# Designing an antibody Fv against a RiboL-PSP-HEPN domain-containing protein

The target, a RiboL-PSP-HEPN domain-containing protein from Pseudomonadota: MTDERLRIPIDDPYLHALGLAIVAFARLEWNASYCCERLEPGYIATIEPRRKTAGKIASDLVKMVAAVTDPVLRGAIAEPADEFKALVEDRNGLLHGKPATALNGDQRLFRGGHEWSIPEVNELADAFVRTSLKLNALLYNELAAL

The starting Fv, numbered sequentially along each chain (H: marks heavy, L: light, and no prefix the target): VH: QVQLQQPGTDLVKPGASVKLSCKASGYTLTVRYSHWVKQRPGQGLEWIGNILLKIGKVNQNEKFKNKATLTVDKSSSTAYMHLSSLTSEDSAVYYCAIDIRGLDYWGQGTTLTVSS VL: DIVMTQSQKFMSTSVGDRVSVTCKASQNIEYLVAWYQQKPGQSPKALIYSASKRFSGVPDRFTGSGSGTDFTLTISDVQSEDLTEYFCEQDLKRPYTFGGGTKLEIK

Every structure and effect described here is a computer prediction, with nothing measured in the lab.

## Variant 1: H:L29H/H:Y33R/L:L32Q

The starting design is the first reference. In CDR-H1, H:Leu29 packs against Asp90 and Trp116, and H:Tyr33 against Glu83. In CDR-L1, L:Leu32 lies against Arg130 and Leu133.

The variant is predicted to bind far more weakly, and no reliable bound structure emerges. Replacing three packing side chains with more polar ones may remove too much nonpolar contact, but their effects cannot be separated.

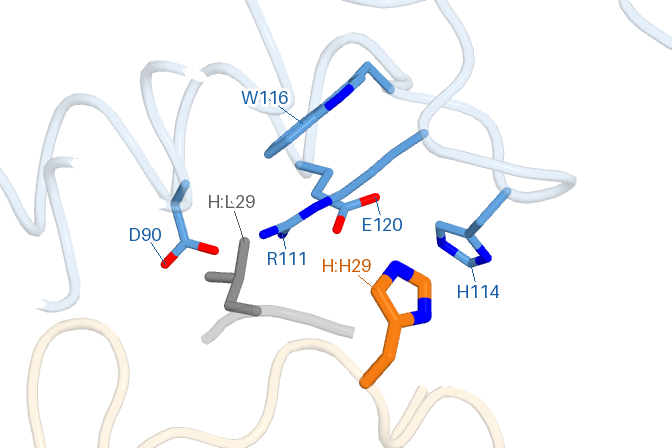
H:L29H laid onto the reference pose near Asp90, Arg111, His114, Trp116 and Glu120, with the old side chain gray, the new one orange and target residues blue. Only one of the repeated predictions is pictured each time, with dashes for its possible hydrogen bonds; some don't hold up in repeat predictions, and the text doesn't count them.

## Variant 2: H:L29N/H:G102D/L:Y49K

H:Leu29, the neighbor of Asp90 and Trp116, now becomes asparagine. H:Gly102 in CDR-H3 only grazes Arg130, while the framework residue L:Tyr49 packs against Asp126 and hydrogen-bonds to it.

Predicted affinity is much lower, and the model again finds no convincing pose. Both variants so far make position H:29 polar, which hints that its nonpolar packing matters, though each carries other possible causes.

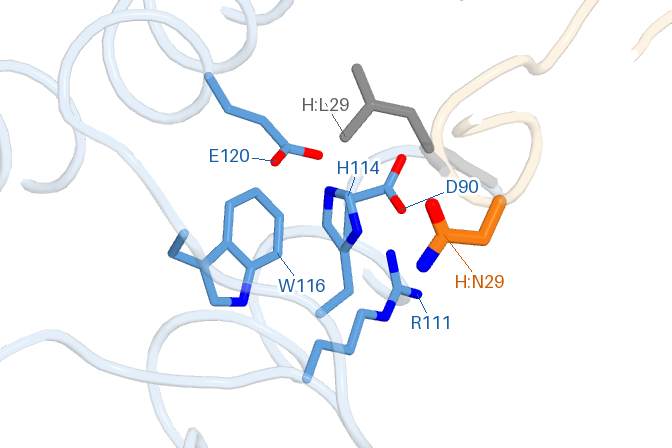
H:L29N superposed on the reference pose, with Asp90, Arg111, His114, Trp116 and Glu120.

## Variant 3: L:L92F

L:Leu92 in CDR-L3 rests on Lys134 and Ala137, which lie on the same face of a target helix.

The mutation is predicted to be deleterious. Phenylalanine keeps the Ala137 contact but loses Lys134. L:Leu32 picks up Lys134 and L:Arg94 gains a salt bridge to Glu79, while H:Thr30 leaves Ala86. A flat, rigid ring probably fits here less well than a branched aliphatic chain.

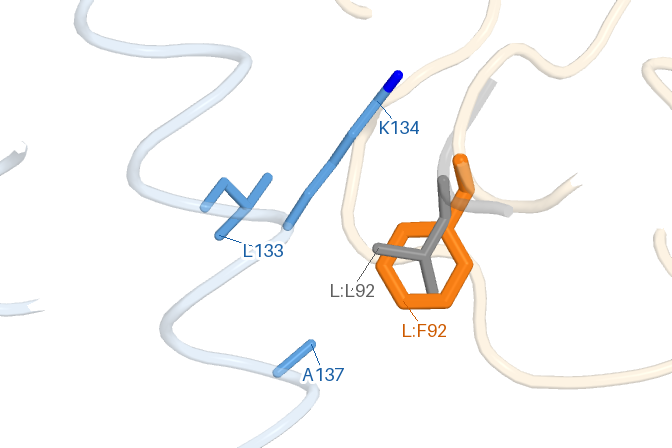
L:L92F beside Leu133, Lys134 and Ala137.

## Variant 4: L:L92Y

The same leucine, packed against Lys134 and Ala137, becomes tyrosine.

This variant is also predicted to bind more weakly than the reference. Tyrosine merely brushes Ala137, Asn141 and Glu142. Despite some gains elsewhere, H:Thr30 loses its packing on Ala86 and a hydrogen bond to Asp90, and H:Val31 leaves Leu87. These distant changes suggest that an ill-fitting ring shifts how the whole Fv sits.

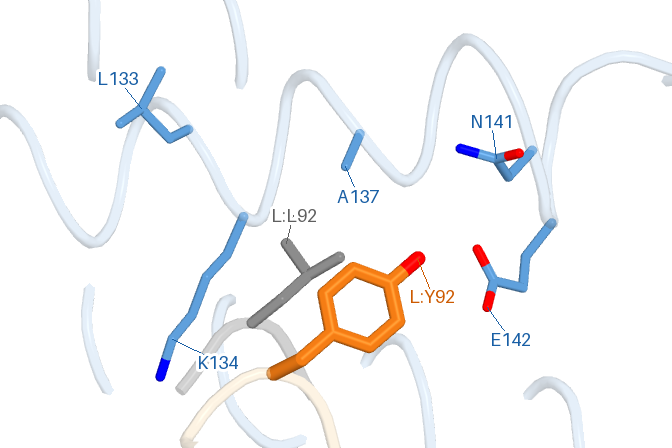
L:L92Y with Leu133, Lys134, Ala137, Asn141 and Glu142.

## Variant 5: H:N59R/H:I100H/L:E30W

H:Asn59 in CDR-H2 packs against Glu79. H:Ile100 in CDR-H3 packs against Glu123, and its backbone hydrogen-bonds to Arg130. L:Glu30 in CDR-L1 has no stable partner on the target.

Together the mutations are predicted to be strongly deleterious, although each new residue finds a contact. H:Arg59 forms a salt bridge with Asp82, H:His100 hydrogen-bonds to Glu123, and L:Trp30 packs on Ala137. Meanwhile CDR-H1 rearranges, losing packing on Asp90 and Ala86. New contacts need not add up to a better interface, and no single mutation can be blamed here.

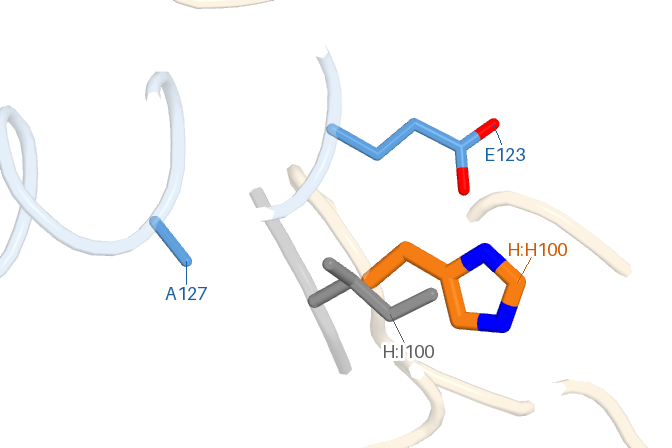
H:I100H next to Glu123 and Ala127.

## Variant 6: H:Y33W

H:Tyr33 packs against Glu83, on a helix that also presents Glu79 and Asp82.

With tryptophan, the Fv is predicted to bind more tightly. The indole packs against both Glu79 and Glu83 and hydrogen-bonds to Glu83, although H:Lys57 loses its salt bridge to Asp82. Tryptophan probably suits this acidic surface because its broad ring covers the glutamates' methylene groups while its NH can donate to a carboxylate. This variant becomes the reference.

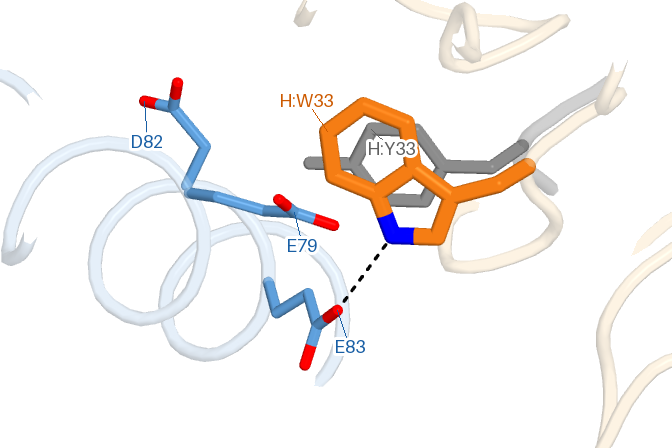
H:Y33W with Glu79, Asp82 and Glu83.

## Variant 7: H:Y27F/H:N59K/H:D99F

In the reference, H:Tyr27 of CDR-H1 hydrogen-bonds to Arg111 and packs against His114. H:Asn59 touches Glu79, and H:Asp99 in CDR-H3 forms a salt bridge with Arg130.

Predicted affinity falls sharply, and the Fv cannot be placed with confidence. The mutations remove a hydroxyl, introduce a positive charge and swap a carboxylate for a bulky ring. Any of these could contribute.

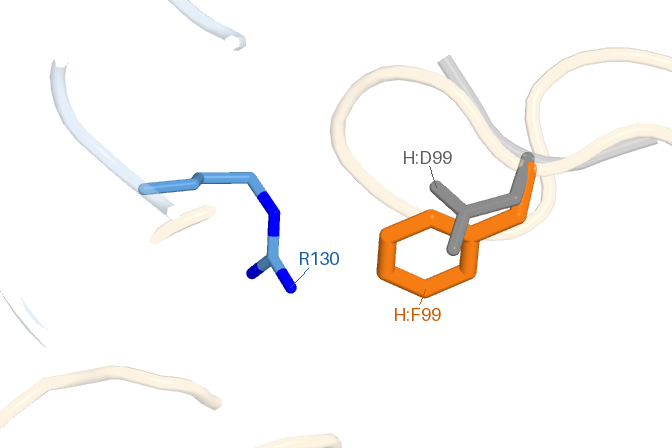
H:D99F near Arg130.

## Variant 8: L:L92N

L:Leu92, which packs against Lys134 in the current reference, becomes a polar residue of similar size.

The variant is predicted to bind much more weakly. Asparagine makes no lasting contact with the target. H:Thr30 loses its packing on Ala86 and Glu89 and a hydrogen bond to Asp90, and new contacts elsewhere do not compensate. Taken with the two aromatic variants, this suggests that L:92 needs both the nonpolar character and the shape of leucine.

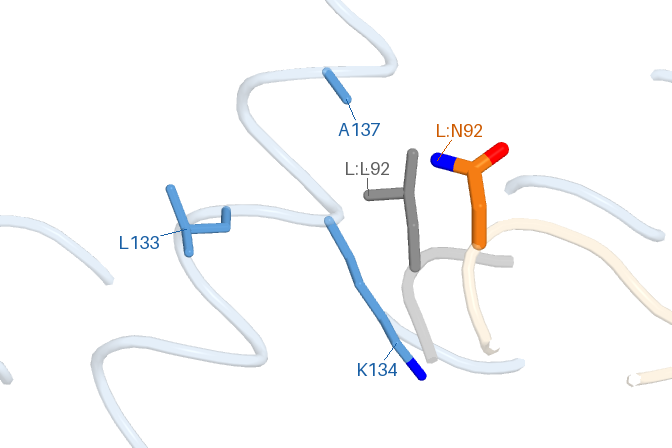
L:L92N beside Leu133, Lys134 and Ala137.

## Variant 9: H:D99G

This mutation removes the side chain of H:Asp99, a salt-bridge partner of Arg130.

The change is predicted to be neutral, so the reference keeps aspartate. Glycine has no steady target contact, and nothing replaces the bridge. Its net contribution may be small because burying a charge costs desolvation energy, or because L:Asp91 also pairs with Arg130. Losing this bridge is therefore unlikely to explain Variant 7 by itself.

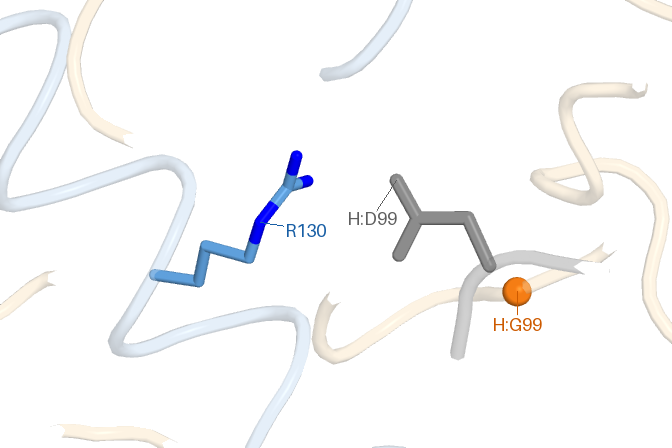
H:D99G near Arg130.

## Variant 10: L:Y49N

L:Tyr49 offers Asp126 both a packing surface and a hydrogen bond.

Predicted affinity is about the same with asparagine, and the mutation is not carried forward. The shorter side chain hardly reaches Asp126. H:Lys54 and H:Lys57 gain salt bridges to Glu89 and Asp82, while CDR-L3 loses contacts with Lys134 and Gly75. These shifts may cancel, and the tyrosine appears replaceable.

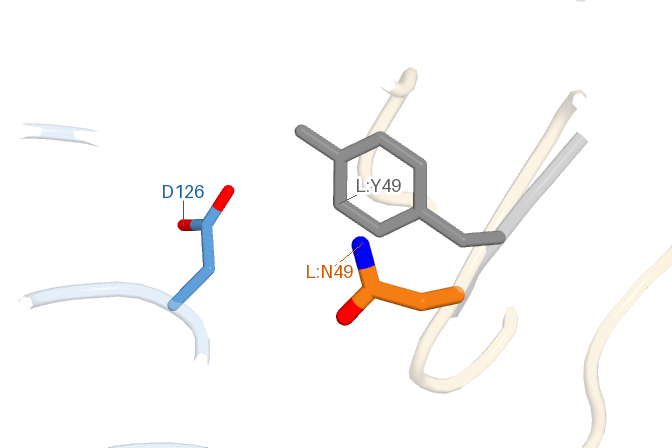
L:Y49N next to Asp126.

## Variant 11: L:R94Y

L:Arg94 in CDR-L3 packs against Gly75 and hydrogen-bonds to its backbone.

Tyrosine here is predicted to be deleterious. The new residue packs against Glu79 and makes a backbone-mediated hydrogen bond with it. H:Trp33, however, shifts toward Asp82, losing its Glu79 packing and its hydrogen bond to Glu83. The two large rings may compete for room around Glu79, undoing what tryptophan had added.

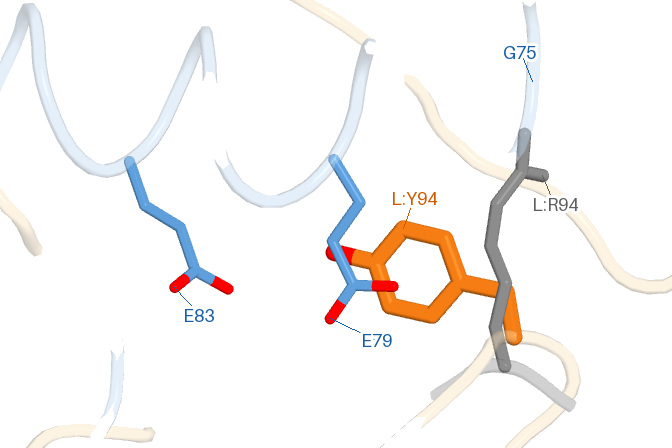
L:R94Y with Gly75, Glu79 and Glu83.

## Variant 12: H:G102S/L:L32N/L:Y96D

H:Gly102 lies at the edge of Arg130, and L:Leu32 packs against Arg130 and Leu133. L:Tyr96 in CDR-L3 packs on Glu79 and hydrogen-bonds to both Glu79 and Lys134, linking two target helices.

The combination is predicted to bind far more weakly. Serine still only grazes Arg130, and neither L:Asn32 nor L:Asp96 holds a target contact. H:Asn50 also loses its hydrogen bond to Glu79. Lost packing and a new negative charge near Glu79 are plausible causes, but neither is tested alone.

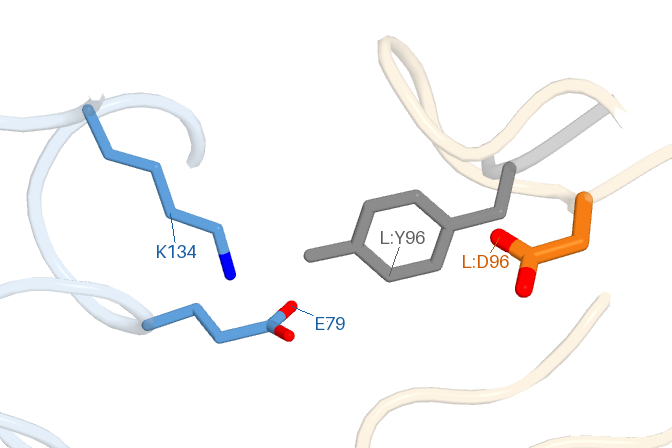
L:Y96D with Glu79 and Lys134.

## Variant 13: L:Y49D

L:Tyr49, the hydrogen-bond partner of Asp126, now becomes aspartate.

This single mutation is predicted to be strongly deleterious, leaving no reliable bound pose. Asparagine has nearly the same size and shape and is tolerated, so charge is the likely cause. A carboxylate here would be expected to repel Asp126.

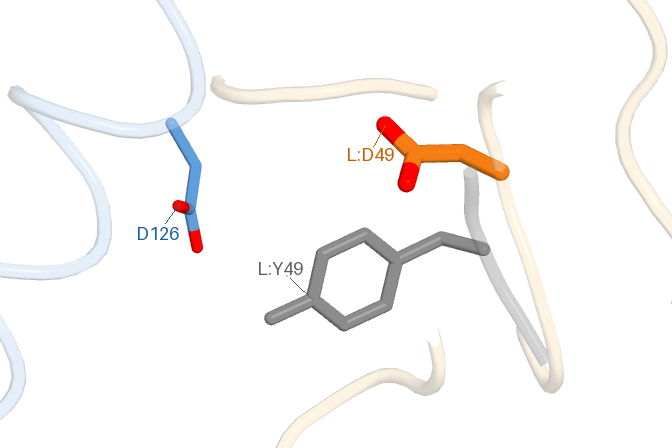
L:Y49D next to Asp126.

## Variant 14: H:I100L

H:Ile100 packs against Glu123 in the reference. The mutation keeps the side chain's size but moves its branch one carbon outward.

Predicted affinity is higher. Leucine retains Glu123, also reaches Ala127, and makes the backbone hydrogen bond to Arg130 seen in the starting design. Its shape probably fits better against the small alanine on this helix. The variant becomes the reference, now carrying H:Y33W/H:I100L.

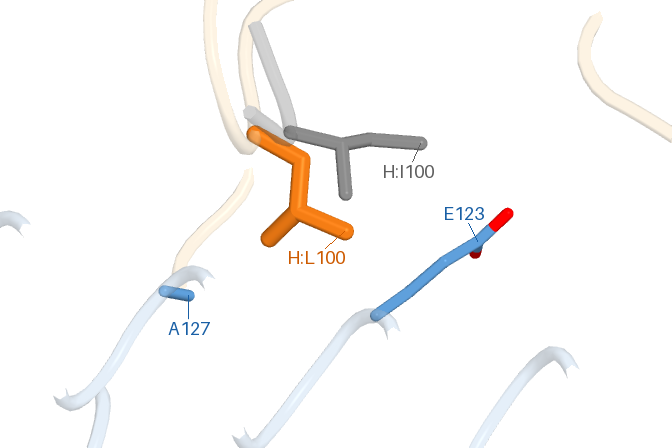
H:I100L with Glu123 and Ala127.

## Variant 15: H:L100F

H:Leu100, packed against Glu123 and Ala127 with its backbone bonded to Arg130, becomes phenylalanine.

The Fv is predicted to bind more weakly, so leucine stays. Phenylalanine keeps the same partners, and H:Thr30 even gains a hydrogen bond to Glu89. The contacts do not explain the loss, though the ring may be too bulky to fit comfortably.

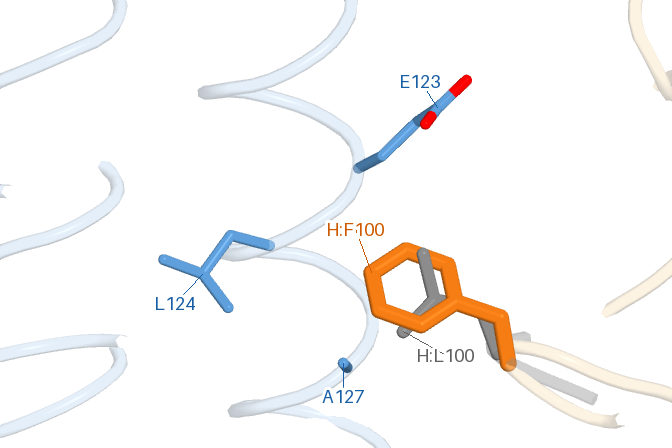
H:L100F with Glu123, Leu124 and Ala127.

## Variant 16: H:V31A/H:S34L/L:R94V

H:Val31 in CDR-H1 packs against Ala86 and Leu87, and its backbone hydrogen-bonds to Asp90. Nearby H:Ser34 has no stable target contact. L:Arg94 engages Gly75.

This variant is predicted to bind more tightly and becomes the reference. H:Ala31 preserves the valine's contacts, H:Leu34 stays off the target, and H:Leu52 gains packing on Ala86. L:Val94 packs against Glu79 and, unlike tyrosine, leaves the H:Trp33 contacts intact. Smaller side chains may let the loops settle closer, or H:Leu34 may support them from within. No mutation can be credited individually.

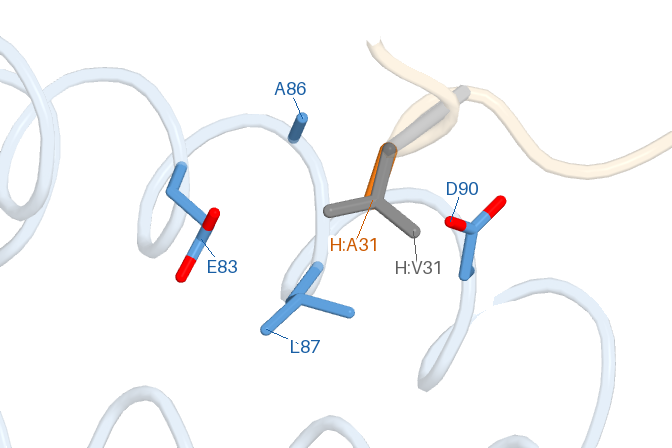
H:V31A with Glu83, Ala86, Leu87 and Asp90.

## The resulting design and what the target wants

The best design carries H:V31A/H:Y33W/H:S34L/H:I100L/L:R94V. It has a confidently modelled interface and is predicted to bind far more tightly than the starting Fv.

Its sequence is: VH: QVQLQQPGTDLVKPGASVKLSCKASGYTLTARWLHWVKQRPGQGLEWIGNILLKIGKVNQNEKFKNKATLTVDKSSSTAYMHLSSLTSEDSAVYYCAIDLRGLDYWGQGTTLTVSS VL: DIVMTQSQKFMSTSVGDRVSVTCKASQNIEYLVAWYQQKPGQSPKALIYSASKRFSGVPDRFTGSGSGTDFTLTISDVQSEDLTEYFCEQDLKVPYTFGGGTKLEIK

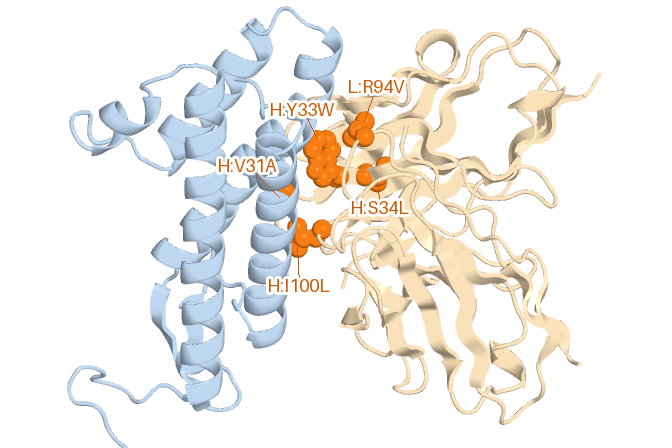
The final complex, with the target pale blue, the binder pale orange and side chains that differ from the start as orange spheres.

The predictions favor a binder that spans two helices with closely fitted side chains. On the acidic helix from Glu79 to Asp90, they favor tryptophan at H:33, packing on Glu79 and Glu83 and hydrogen-bonding to Glu83. H:Leu29, H:Thr30 and H:Ala31 hold the region around Ala86 and Asp90, while L:Val94 and L:Tyr96 meet Glu79. The evidence for these supporting residues comes only from contacts and combined mutations.

On the helix from Glu123 to Ala137, the predictions favor leucine at both H:100 and L:92, with L:Leu32 covering Arg130 and Leu133. Complementary charges surround this packing: H:Arg101 pairs with Glu123 and Asp126, L:Lys53 with Asp126, and L:Asp91 with Arg130. These pairs are not tested directly, and the H:Asp99 bridge appears dispensable. At L:49, uncharged tyrosine and asparagine both serve.

The predictions disfavor a negative charge facing Asp126, aromatic rings at L:92 or H:100, asparagine at L:92, and tyrosine at L:94 alongside H:Trp33. They also argue against making several packing residues polar at once.